# Mutating an antibody Fv against Megamimivirinae proliferating cell nuclear antigen

Our target is proliferating cell nuclear antigen from Megamimivirinae: MYADNFLELVIAQKYIGIMKDLMSAICYHSSHCKIIFTNDSDNKLSIDLMTLNSNKEILHSIKIQDIEVKYFKCDLSKVQIIVDSTILGNRFRNIRINDPIVMYMSESKDKLYVYNLDDNNNIY

Our starting Fv, with heavy and light chains each numbered sequentially: VH: EVQLVQSGAEVKKPGSSVKVSCKASGYTFTNYYLSWVRQAPGQGLEWMGEIYPGDGSTYYAQKFQGRVTITADESTSTAYMELSSLRSEDTAVYYCAREYKRSNALAYWGQGTLVTVSS VL: NFMLTQPHSVSESPGKTVTISCTRSSGSNYQPVIQWYQQRPGSAPTTVIYRTTERPSGVPDRFSGSIDSSSNSASLTISGLKTEDEADYYCQSVNFAKNQFVFGGGTKLTVL

Predicted starting complex, target first:
């Protein structure tokens, strides 16, 4: 949660409804989701979402482009992670669409955390 | 080389307005947030607001909401800060500052513009 | 919104190490991103730390940033103090939900 996260980004509330709807649609029938964060030179973030079956075959592929992010920290311009679709779907189910979110992963790279930020910049 | 060059010092009367300019060079003007920060004599730094020139989005500090207007002219790569209904406590050096990309950190600062409000 | 508290002044001798704290006024379950600025008299501020621990190009490695999550604070540490380090230092963060920049009150560093 605190300091030295491998990956950390803050996404504005205007994108959260779309992301929540997408996660509900694609995670329901898959075992794993591959997420690729690409930070280009023009202050734009793109997110590639690929859902996978148990044999690692791609079921869905979605690209979300031109996302304005309030904050992005990573040592790499491109980050690829694979997460359990049930866990990912559950984390987004609890997200409220009126507040921004923070997504982060510690140096252990074992979990992707997703929380809302309230008016006092606290996670909930 | 990134440069932010501000307009010259101004002396204003209470109740008037001031408009400070900030001409940017050495980077793509529309791709970075630019903030305005002021500093009263002997006081700390105080954020006033920011603009993203690429889409004109603005955010203002609550203290200045209703009195400050921040604008940008893409054709001249120039940002402006206008503060209205001036009071003597608005006497300060006004800085423009460009952010590092997606960091909310002020990377490059203009030279400052002294605005003096005196009766 | 939260506030950032800094000591009003700190002093230390050349060659020694000083630490300037930056503490949120209310408890937090998410550590804010912290920037540090140096301002010499009559000059515009310059950035010495951003994203809590990163040094801009040209900033000496004797400047370092850190977080103490147990005390909900960030710190700027300056080792090998030089007389040129005598300046005011400001921490800064952001309330992302409100897009409000927050500055600390500033710390005057005196090098004796």
């Amino acid at each position: 949660m605190y300091a030295d996260n491998f990956l950390e980004l803050v996404i504005a509330q205007k994108y959260i409804g779309i992301m929540k709807d997408l996660m509900s649609a694609i995670c329901y029938h898959s075992s794993h989701c591959k997420i690729i964060f690409t930070n280009d030179s023009d202050n734009k973030l793109s997110i590639d979402l690929m859902t996978l079956n148990s044999n690692k075959e791609i079921l869905h592929s979605i690209k979300i482009q031109d996302i304005e992010v309030k904050y992005f920290k990573c040592d790499l311009s491109k980050v690829q992670i694979i997460v359990d679709s049930t866990i990912l779907g559950n984390r987004f189910r609890n997200i409220r669409i009126n507040d921004p979110i923070v997504m982060y992963m510690s140096e252990s790279k074992d979990k992707l955390y997703v929380y809302n930020l309230d008016d006092n910049n606290n996670i909930y | 080389e990134v440069q932010l060059v501000q307009s010259g010092a101004e002396v204003k009367k209470p109740g008037s307005s001031v408009k400070v300019s900030c001409k940017a060079s050495g980077y793509t003007f529309t791709n970075y947030y630019l903030s305005w920060v002021r500093q009263a004599p002997g006081q700390g730094l105080e954020w006033m607001g920011e603009i993203y020139p690429g889409d004109g989005s603005t955010y203002y500090a609550q203290k200045f909401q209703g009195r400050v207007t921040i604008t940008a002219d893409e054709s001249t790569s120039t940002a402006y800060m206008e503060l209205s209904s001036l009071r003597s406590e608005d006497t300060a050096v006004y800085y423009c500052a460009r952010e590092y990309k997606r960091s909310n950190a002020l990377a490059y600062w203009g030279q400052g513009t002294l605005v003096t409000v005196s009766s | 919104n939260f506030m950032l508290t800094q000591p009003h002044s700190v002093s230390e001798s050349p060659g020694k190490t000083v630490t300037i704290s930056c503490t949120r006024s209310s408890g937090s379950n998410y550590q804010p991103v912290i920037q540090w600025y140096q301002q010499r008299p009559g000059s515009a501020p310059t950035t010495v730390i951003y994203r809590t621990t990163e040094r801009p190009s040209g900033v000496p490695d004797r400047f370092s940033g850190s977080i103490d999550s147990s005390s909900n604070s960030a710190s700027l540490t300056i080792s090998g103090l030089k007389t040129e380090d005598e300046a005011d230092y400001y921490c800064q963060s952001v309330n992302f939900a409100k897009n409000q920049f927050v500055f600390g009150g500033g710390t005057k560093l005196t090098v004796l």

All the structures and binding outcomes here are computed predictions, and none comes from an assay.

Step 1. We begin with heavy R102V and light N29H. Heavy Arg102 hydrogen-bonds to target Asn39, Asn43 and Phe72, while light Asn29 rests against target Asn122 and Ile123. Computed binding falls steeply, so the starting design remains our parent sequence. No reliable complex emerges, and we cannot say which mutation is responsible.

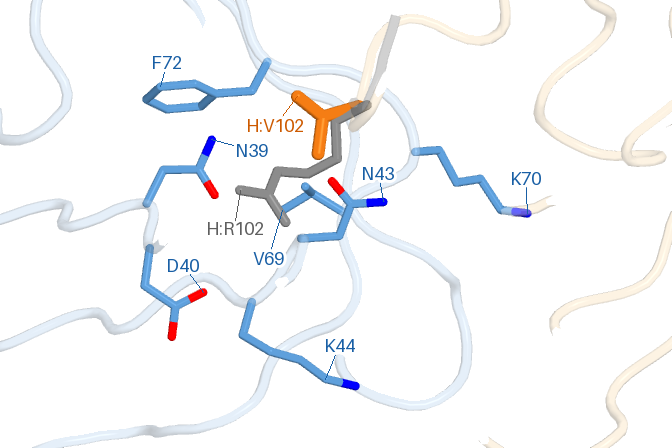
Heavy R102V near target Asn39, Asn43 and Phe72, with the old side chain gray, the new one orange and the target blue. Here and below, any dashes link polar atoms that lie close in one sampled model; a bond that most other predictions lack is treated as absent in the text.

Step 2. Next come heavy D55Y and light Q31R. Heavy Asp55 sits near the similarly charged target Glu68, and light Gln31 leans on target Tyr2. The pair is expected to enhance affinity greatly, and both mutations enter the parent sequence. Heavy Tyr55 hydrogen-bonds to the target's Gln65 backbone and lies against Asp66. Light Arg31 keeps the Tyr2 contact and forms a salt bridge with target Glu8, despite the nearby Lys73. Removing a repulsion and adding an attraction probably both suit these acidic patches.

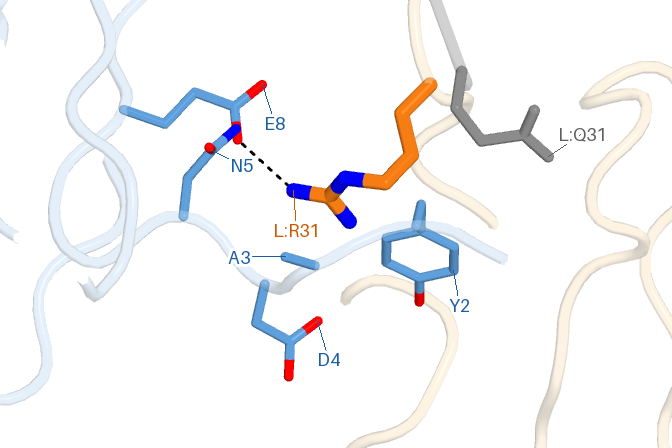
Light Q31R with target Tyr2, Asp4 and Glu8.

Step 3. Now consider heavy S57W and light V33Y. Heavy Ser57 hydrogen-bonds to target Glu68, and light Val33 touches target Tyr71. Computed binding holds about level, and the parent sequence stays. The tryptophan covers target Tyr15, Ile67 and Glu68, and the new tyrosine bonds to target Glu8. The serine's hydrogen bond is lost, however, so gains and losses may cancel.

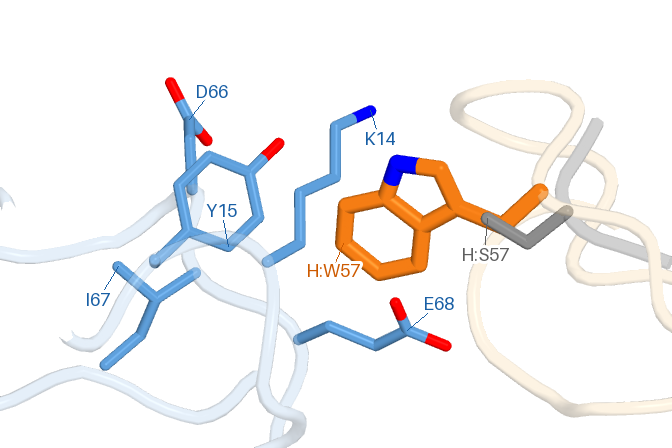
Heavy S57W with target Tyr15, Ile67 and Glu68.

Step 4. Here we have heavy R102S and light R51H. Heavy Arg102 now bonds to target Asn43, Val69 and Phe72 and lies along Leu45 and Tyr71. Light Arg51 contacts target Tyr71 and Lys73. Computed binding goes down sharply. The histidine keeps both contacts, whereas the serine retains bonds to Asn43 and Phe72 but loses the packing. That suggests serine is too short for this site.

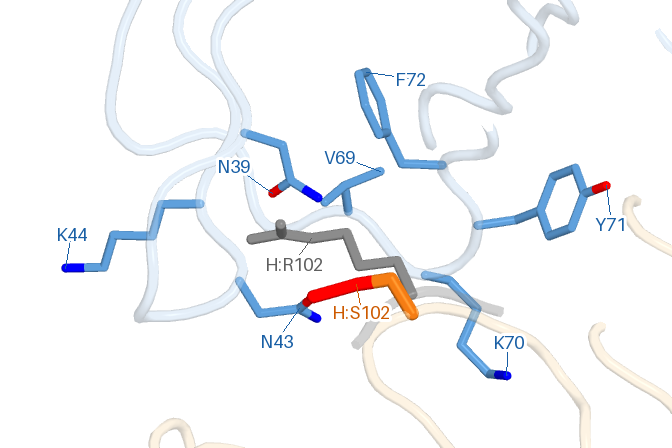
Heavy R102S with target Asn43, Val69, Tyr71 and Phe72.

Step 5. Both mutations here, N31Q and Y59V, are in the heavy chain. Asn31 hydrogen-bonds to target Asp42 and Asn43, and Tyr59 to target Glu68. Together they are expected to reduce affinity severely. The glutamine only grazes Asp42, and the valine makes no lasting contact. These bonds likely depend on holding a polar group at just the required distance.

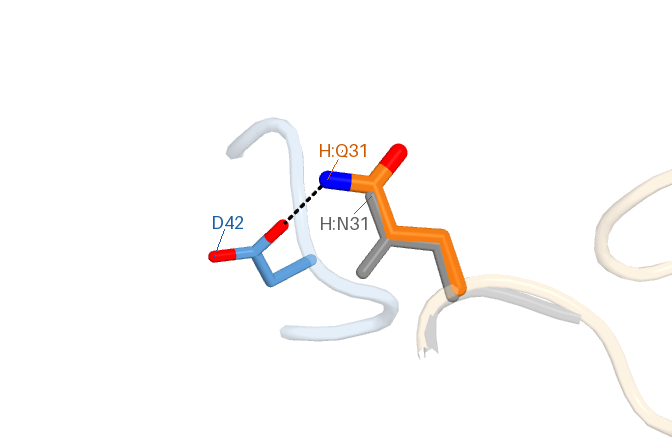
Heavy N31Q near target Asp42, with the old binder overlaid on the new pose.

Step 6. Let us turn to heavy N104K and light F96H. Heavy Asn104 bonds to the backbone of target Lys70, and light Phe96 nestles among target Val10, Lys70, Tyr71 and Leu117. Computed binding drops far below that of the parent sequence, with no dependable structure to inspect. Perhaps the new lysine repels Lys70, or histidine is too polar a replacement for phenylalanine.

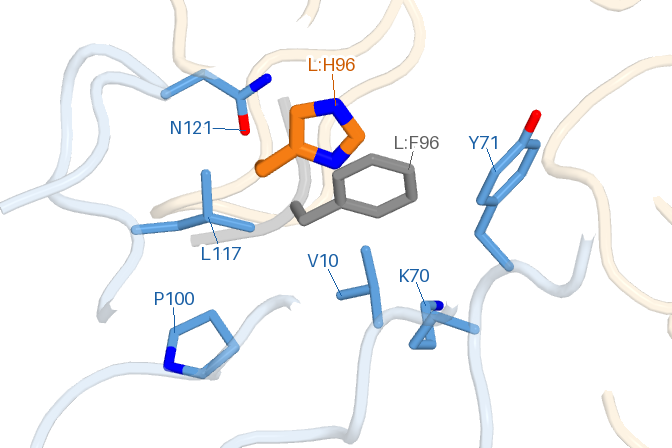
Light F96H, overlaid on the earlier pose, with target Val10, Tyr71 and Leu117.

Step 7. This step pairs heavy N31D with heavy R102Q. Recall that Asn31 bonds to target Asp42, while Arg102 reaches from target Asn43 to Phe72. Computed binding goes down. The new aspartate loses contact, plausibly repelled by Asp42. The glutamine keeps the Val69 packing and the backbone bond to Phe72, but none of arginine's other hydrogen bonds.

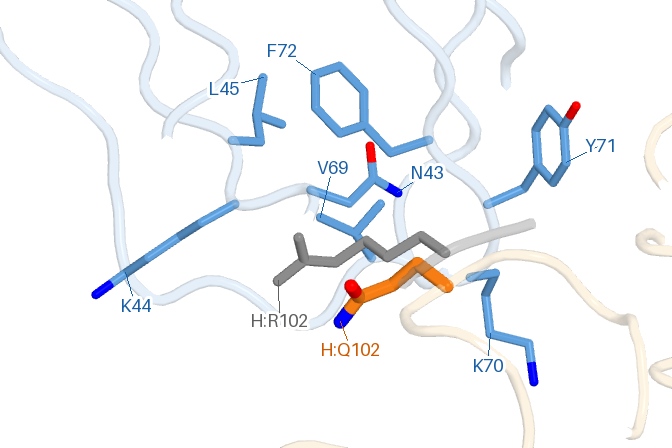
Heavy R102Q with target Asn43, Val69 and Phe72.

Step 8. On the light chain, take S26Q and E54W. Ser26 just brushes target Asn120, and Glu54 lies near another acid, target Asp75. Predicted affinity is essentially unchanged, and neither mutation is kept. The glutamine remains peripheral, while the tryptophan settles against target Lys73 and Asp75. The contacts do not explain why removing that repulsion brings no gain.

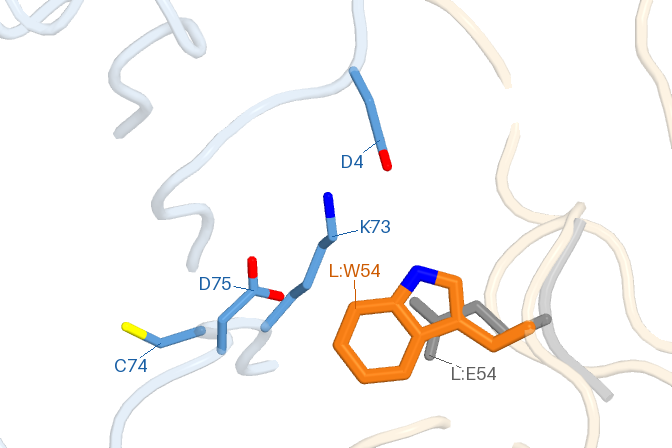
Light E54W with target Lys73 and Asp75.

Step 9. Now we change two neighbours, with light F96R and A97Y. Phe96 sits against target Val10, Lys70, Tyr71 and Leu117, and Ala97 touches target Pro100. Computed binding goes up, and both mutations join the parent sequence. The arginine preserves contact with Val10 and Leu117 while forming a salt bridge to target Glu8. The tyrosine bonds to target Asp99 and spreads over Pro100, Asp118 and Asp119. Each combines packing with a polar tip, which probably suits a hydrophobic patch ringed by acids, though we cannot separate their contributions.

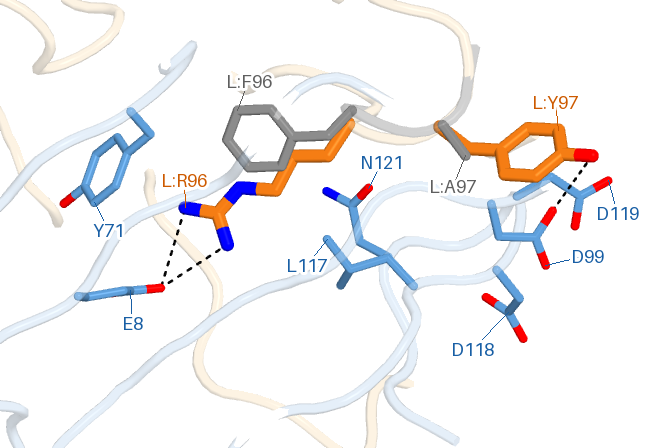
Light F96R and A97Y with target Glu8, Asp99, Leu117 and Asp119.

Step 10. What about heavy K101H with light Y30M? Heavy Lys101 touches target Asn43. Light Tyr30 bonds to target Asn5 and Glu8 and rests on Val102, Tyr104 and Ile123. This pair is expected to reduce affinity. The histidine adds a bond to Asn43, but the methionine keeps only Val102 and Ile123, so losing tyrosine's ring and hydroxyl seems the likelier cause.

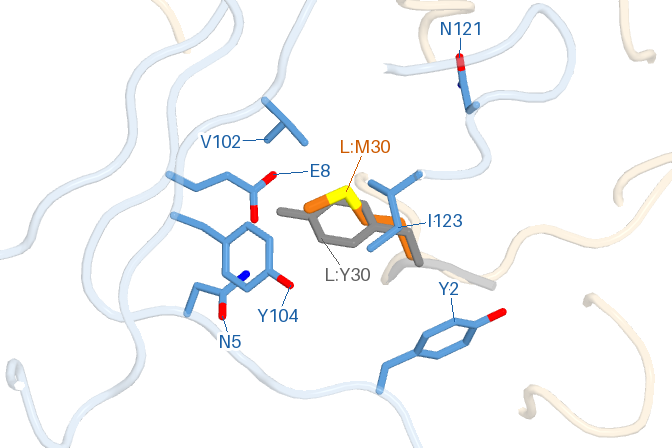
Light Y30M with target Asn5, Glu8, Val102 and Ile123.

Step 11. We stay in that loop for light Y30W and P32L. Tyr30 has the contacts we just saw, and Pro32 touches target Tyr2. Computed binding hardly moves, and the parent sequence stands. The tryptophan loses the hydrogen bonds but covers target Val102, Tyr104, Leu117 and Ile123, while the leucine has no stable partner. Broad aromatic packing may compensate for the missing bonds.

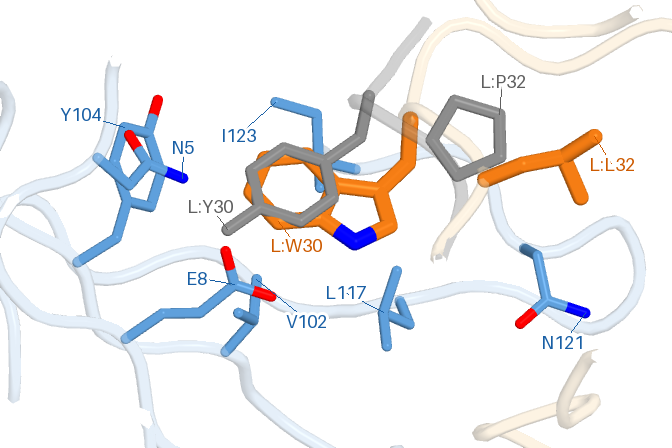
Light Y30W and P32L with target Val102, Tyr104, Leu117 and Ile123.

Step 12. Next are light S26D and R96K. Ser26 is at the edge of target Asn120, while Arg96 pairs with target Glu8 and touches Val10, Leu117 and Asn121. Computed binding plunges, and the antibody cannot be placed with confidence. Lysine may fail to reproduce arginine's geometry, or the added acid may be unwelcome near an acidic target loop.

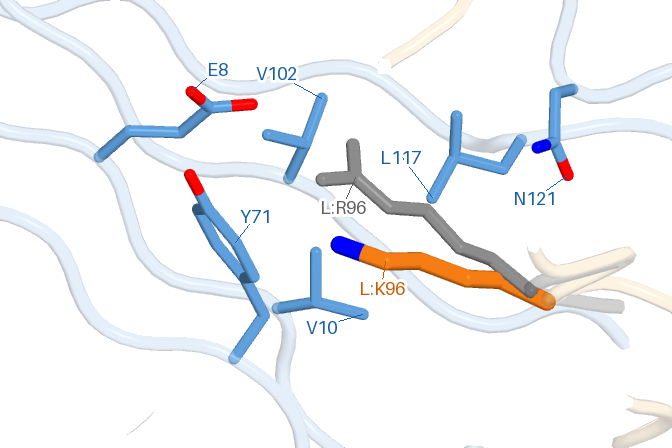
Light R96K, overlaid on the earlier pose, with target Glu8, Val10 and Leu117.

Step 13. Back on the heavy chain, we have Y55H and R102Y. Tyr55 contacts target Gln65 and Asp66, and Arg102 engages target Asn43, Val69, Tyr71 and Phe72. These mutations are expected to reduce affinity greatly. The antibody shifts, taking the histidine to target Asn39 and Cys74 and the new tyrosine to target Asp4 and Asp75. Bonds to target Asp42 disappear, and the new contacts apparently cannot replace the old network.

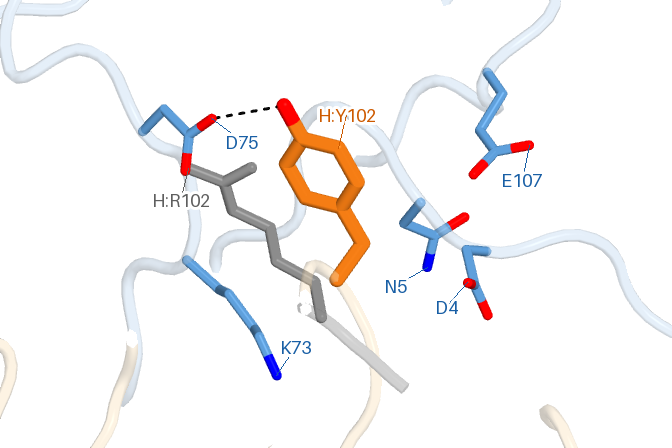
Heavy R102Y near target Asp4 and Asp75, with the old binder overlaid on the new pose.

Step 14. Light S26Q returns, this time with light N29V. Ser26 scarcely meets the target, while Asn29 hydrogen-bonds to target Asn122 and the Ile123 backbone. Computed binding goes down a long way. Both new side chains make only glancing contact, and some heavy-chain contacts with target Glu68 vanish too. Since S26Q is tolerated in step 8, suspicion falls on valine, whose side chain cannot hydrogen-bond.

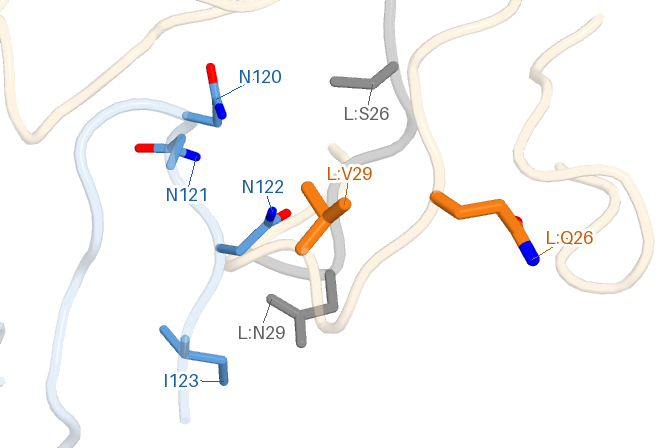
Light N29V and S26Q with target Asn120, Asn121, Asn122 and Ile123.

Step 15. The same positions now receive light S26G and N29Y, replacing the serine near target Asn120 and the asparagine bonded to target Asn122 and Ile123. The change is expected to reduce affinity. Neither new residue holds a contact with the target. Again, the compact asparagine appears hard to replace, although glycine could also loosen the loop.

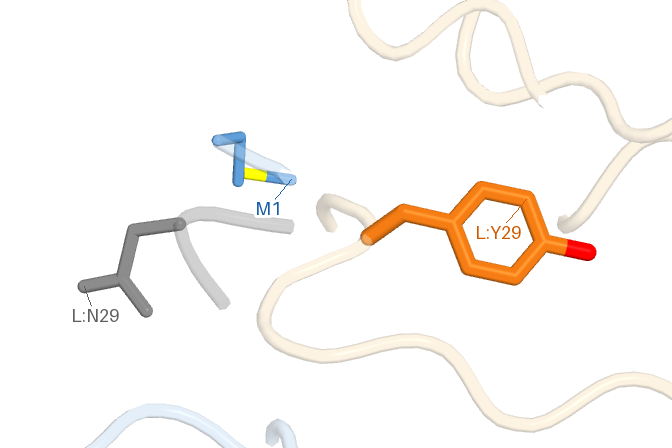
Light N29Y near target Met1, with the old binder overlaid on the new pose.

Step 16. Consider heavy S57K with light Y97N. Heavy Ser57 bonds to target Glu68, and light Tyr97 covers target Asp99, Pro100, Asp118 and Asp119. Computed binding falls heavily, leaving no trustworthy arrangement of the complex. Asparagine probably gives up much of the ring's packing, and lysine may fit poorly despite its complementary charge.

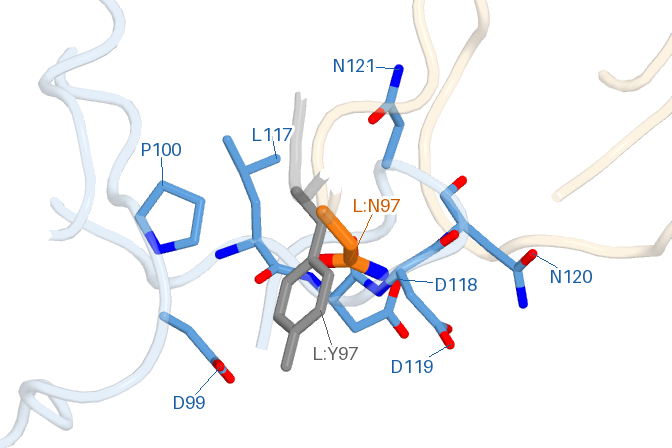
Light Y97N, overlaid on the earlier pose, with target Asp99, Pro100 and Asp119.

Step 17. Now take heavy Y55T and S103R. Tyr55 meets target Gln65 and Asp66, and Ser103 skims target Tyr71. A large reduction in affinity is expected. The threonine is out of steady contact, the arginine bonds to the target backbone at Val69 and Lys70, and the antibody shifts, losing bonds to target Asp42. Either the missing ring or the added bulk could drive that movement.

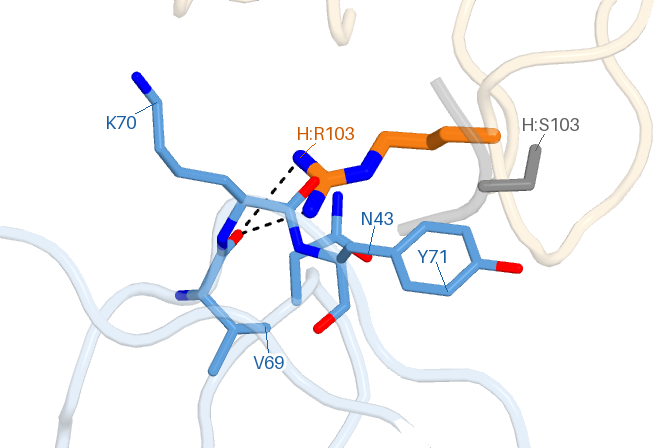
Heavy S103R with target Val69, Lys70 and Tyr71.

Our best design is therefore the one from step 9, carrying heavy D55Y and light Q31R, F96R and A97Y. Its computed binding is far above that of the start.

Here is its sequence: VH: EVQLVQSGAEVKKPGSSVKVSCKASGYTFTNYYLSWVRQAPGQGLEWMGEIYPGYGSTYYAQKFQGRVTITADESTSTAYMELSSLRSEDTAVYYCAREYKRSNALAYWGQGTLVTVSS VL: NFMLTQPHSVSESPGKTVTISCTRSSGSNYRPVIQWYQQRPGSAPTTVIYRTTERPSGVPDRFSGSIDSSSNSASLTISGLKTEDEADYYCQSVNRYKNQFVFGGGTKLTVL

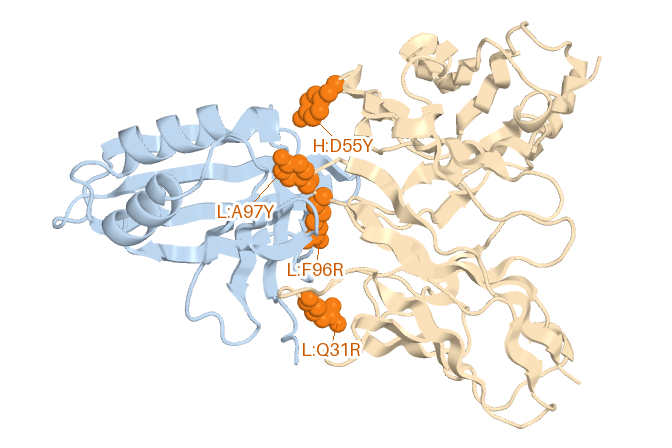
The whole final complex, with the target pale blue, the binder pale orange and the mutated side chains as orange spheres.

So what does this target want? On the heavy chain, the predictions favor Arg102 reaching across target Asn43, Val69 and Phe72. Every replacement tried lowers computed binding, although always alongside another mutation. They also favor a short, neutral amide at position 31 for target Asp42, tyrosine at 55 for target Gln65 and Asp66, and hydroxyl groups from Tyr33, Ser57 and Tyr59 around target Glu68.

On the light chain, they favor arginines at 31 and 96, which in the final model pair with target Asp4 and Glu8 respectively. Alongside these come Asn29 for the target's Ile123 backbone, a large aromatic at 30 over target Val102 and Tyr104, and Tyr97 across target Asp99 and Pro100.

The predictions discourage placing acids beside the target's acidic loops, shortening these arginines and tyrosines, or assuming that a similar side chain will do the same job. Extra bulk alone, as at heavy 57 or light 54, shows no computed benefit. Because the mutations all come in pairs, treat each single-position preference as an inference.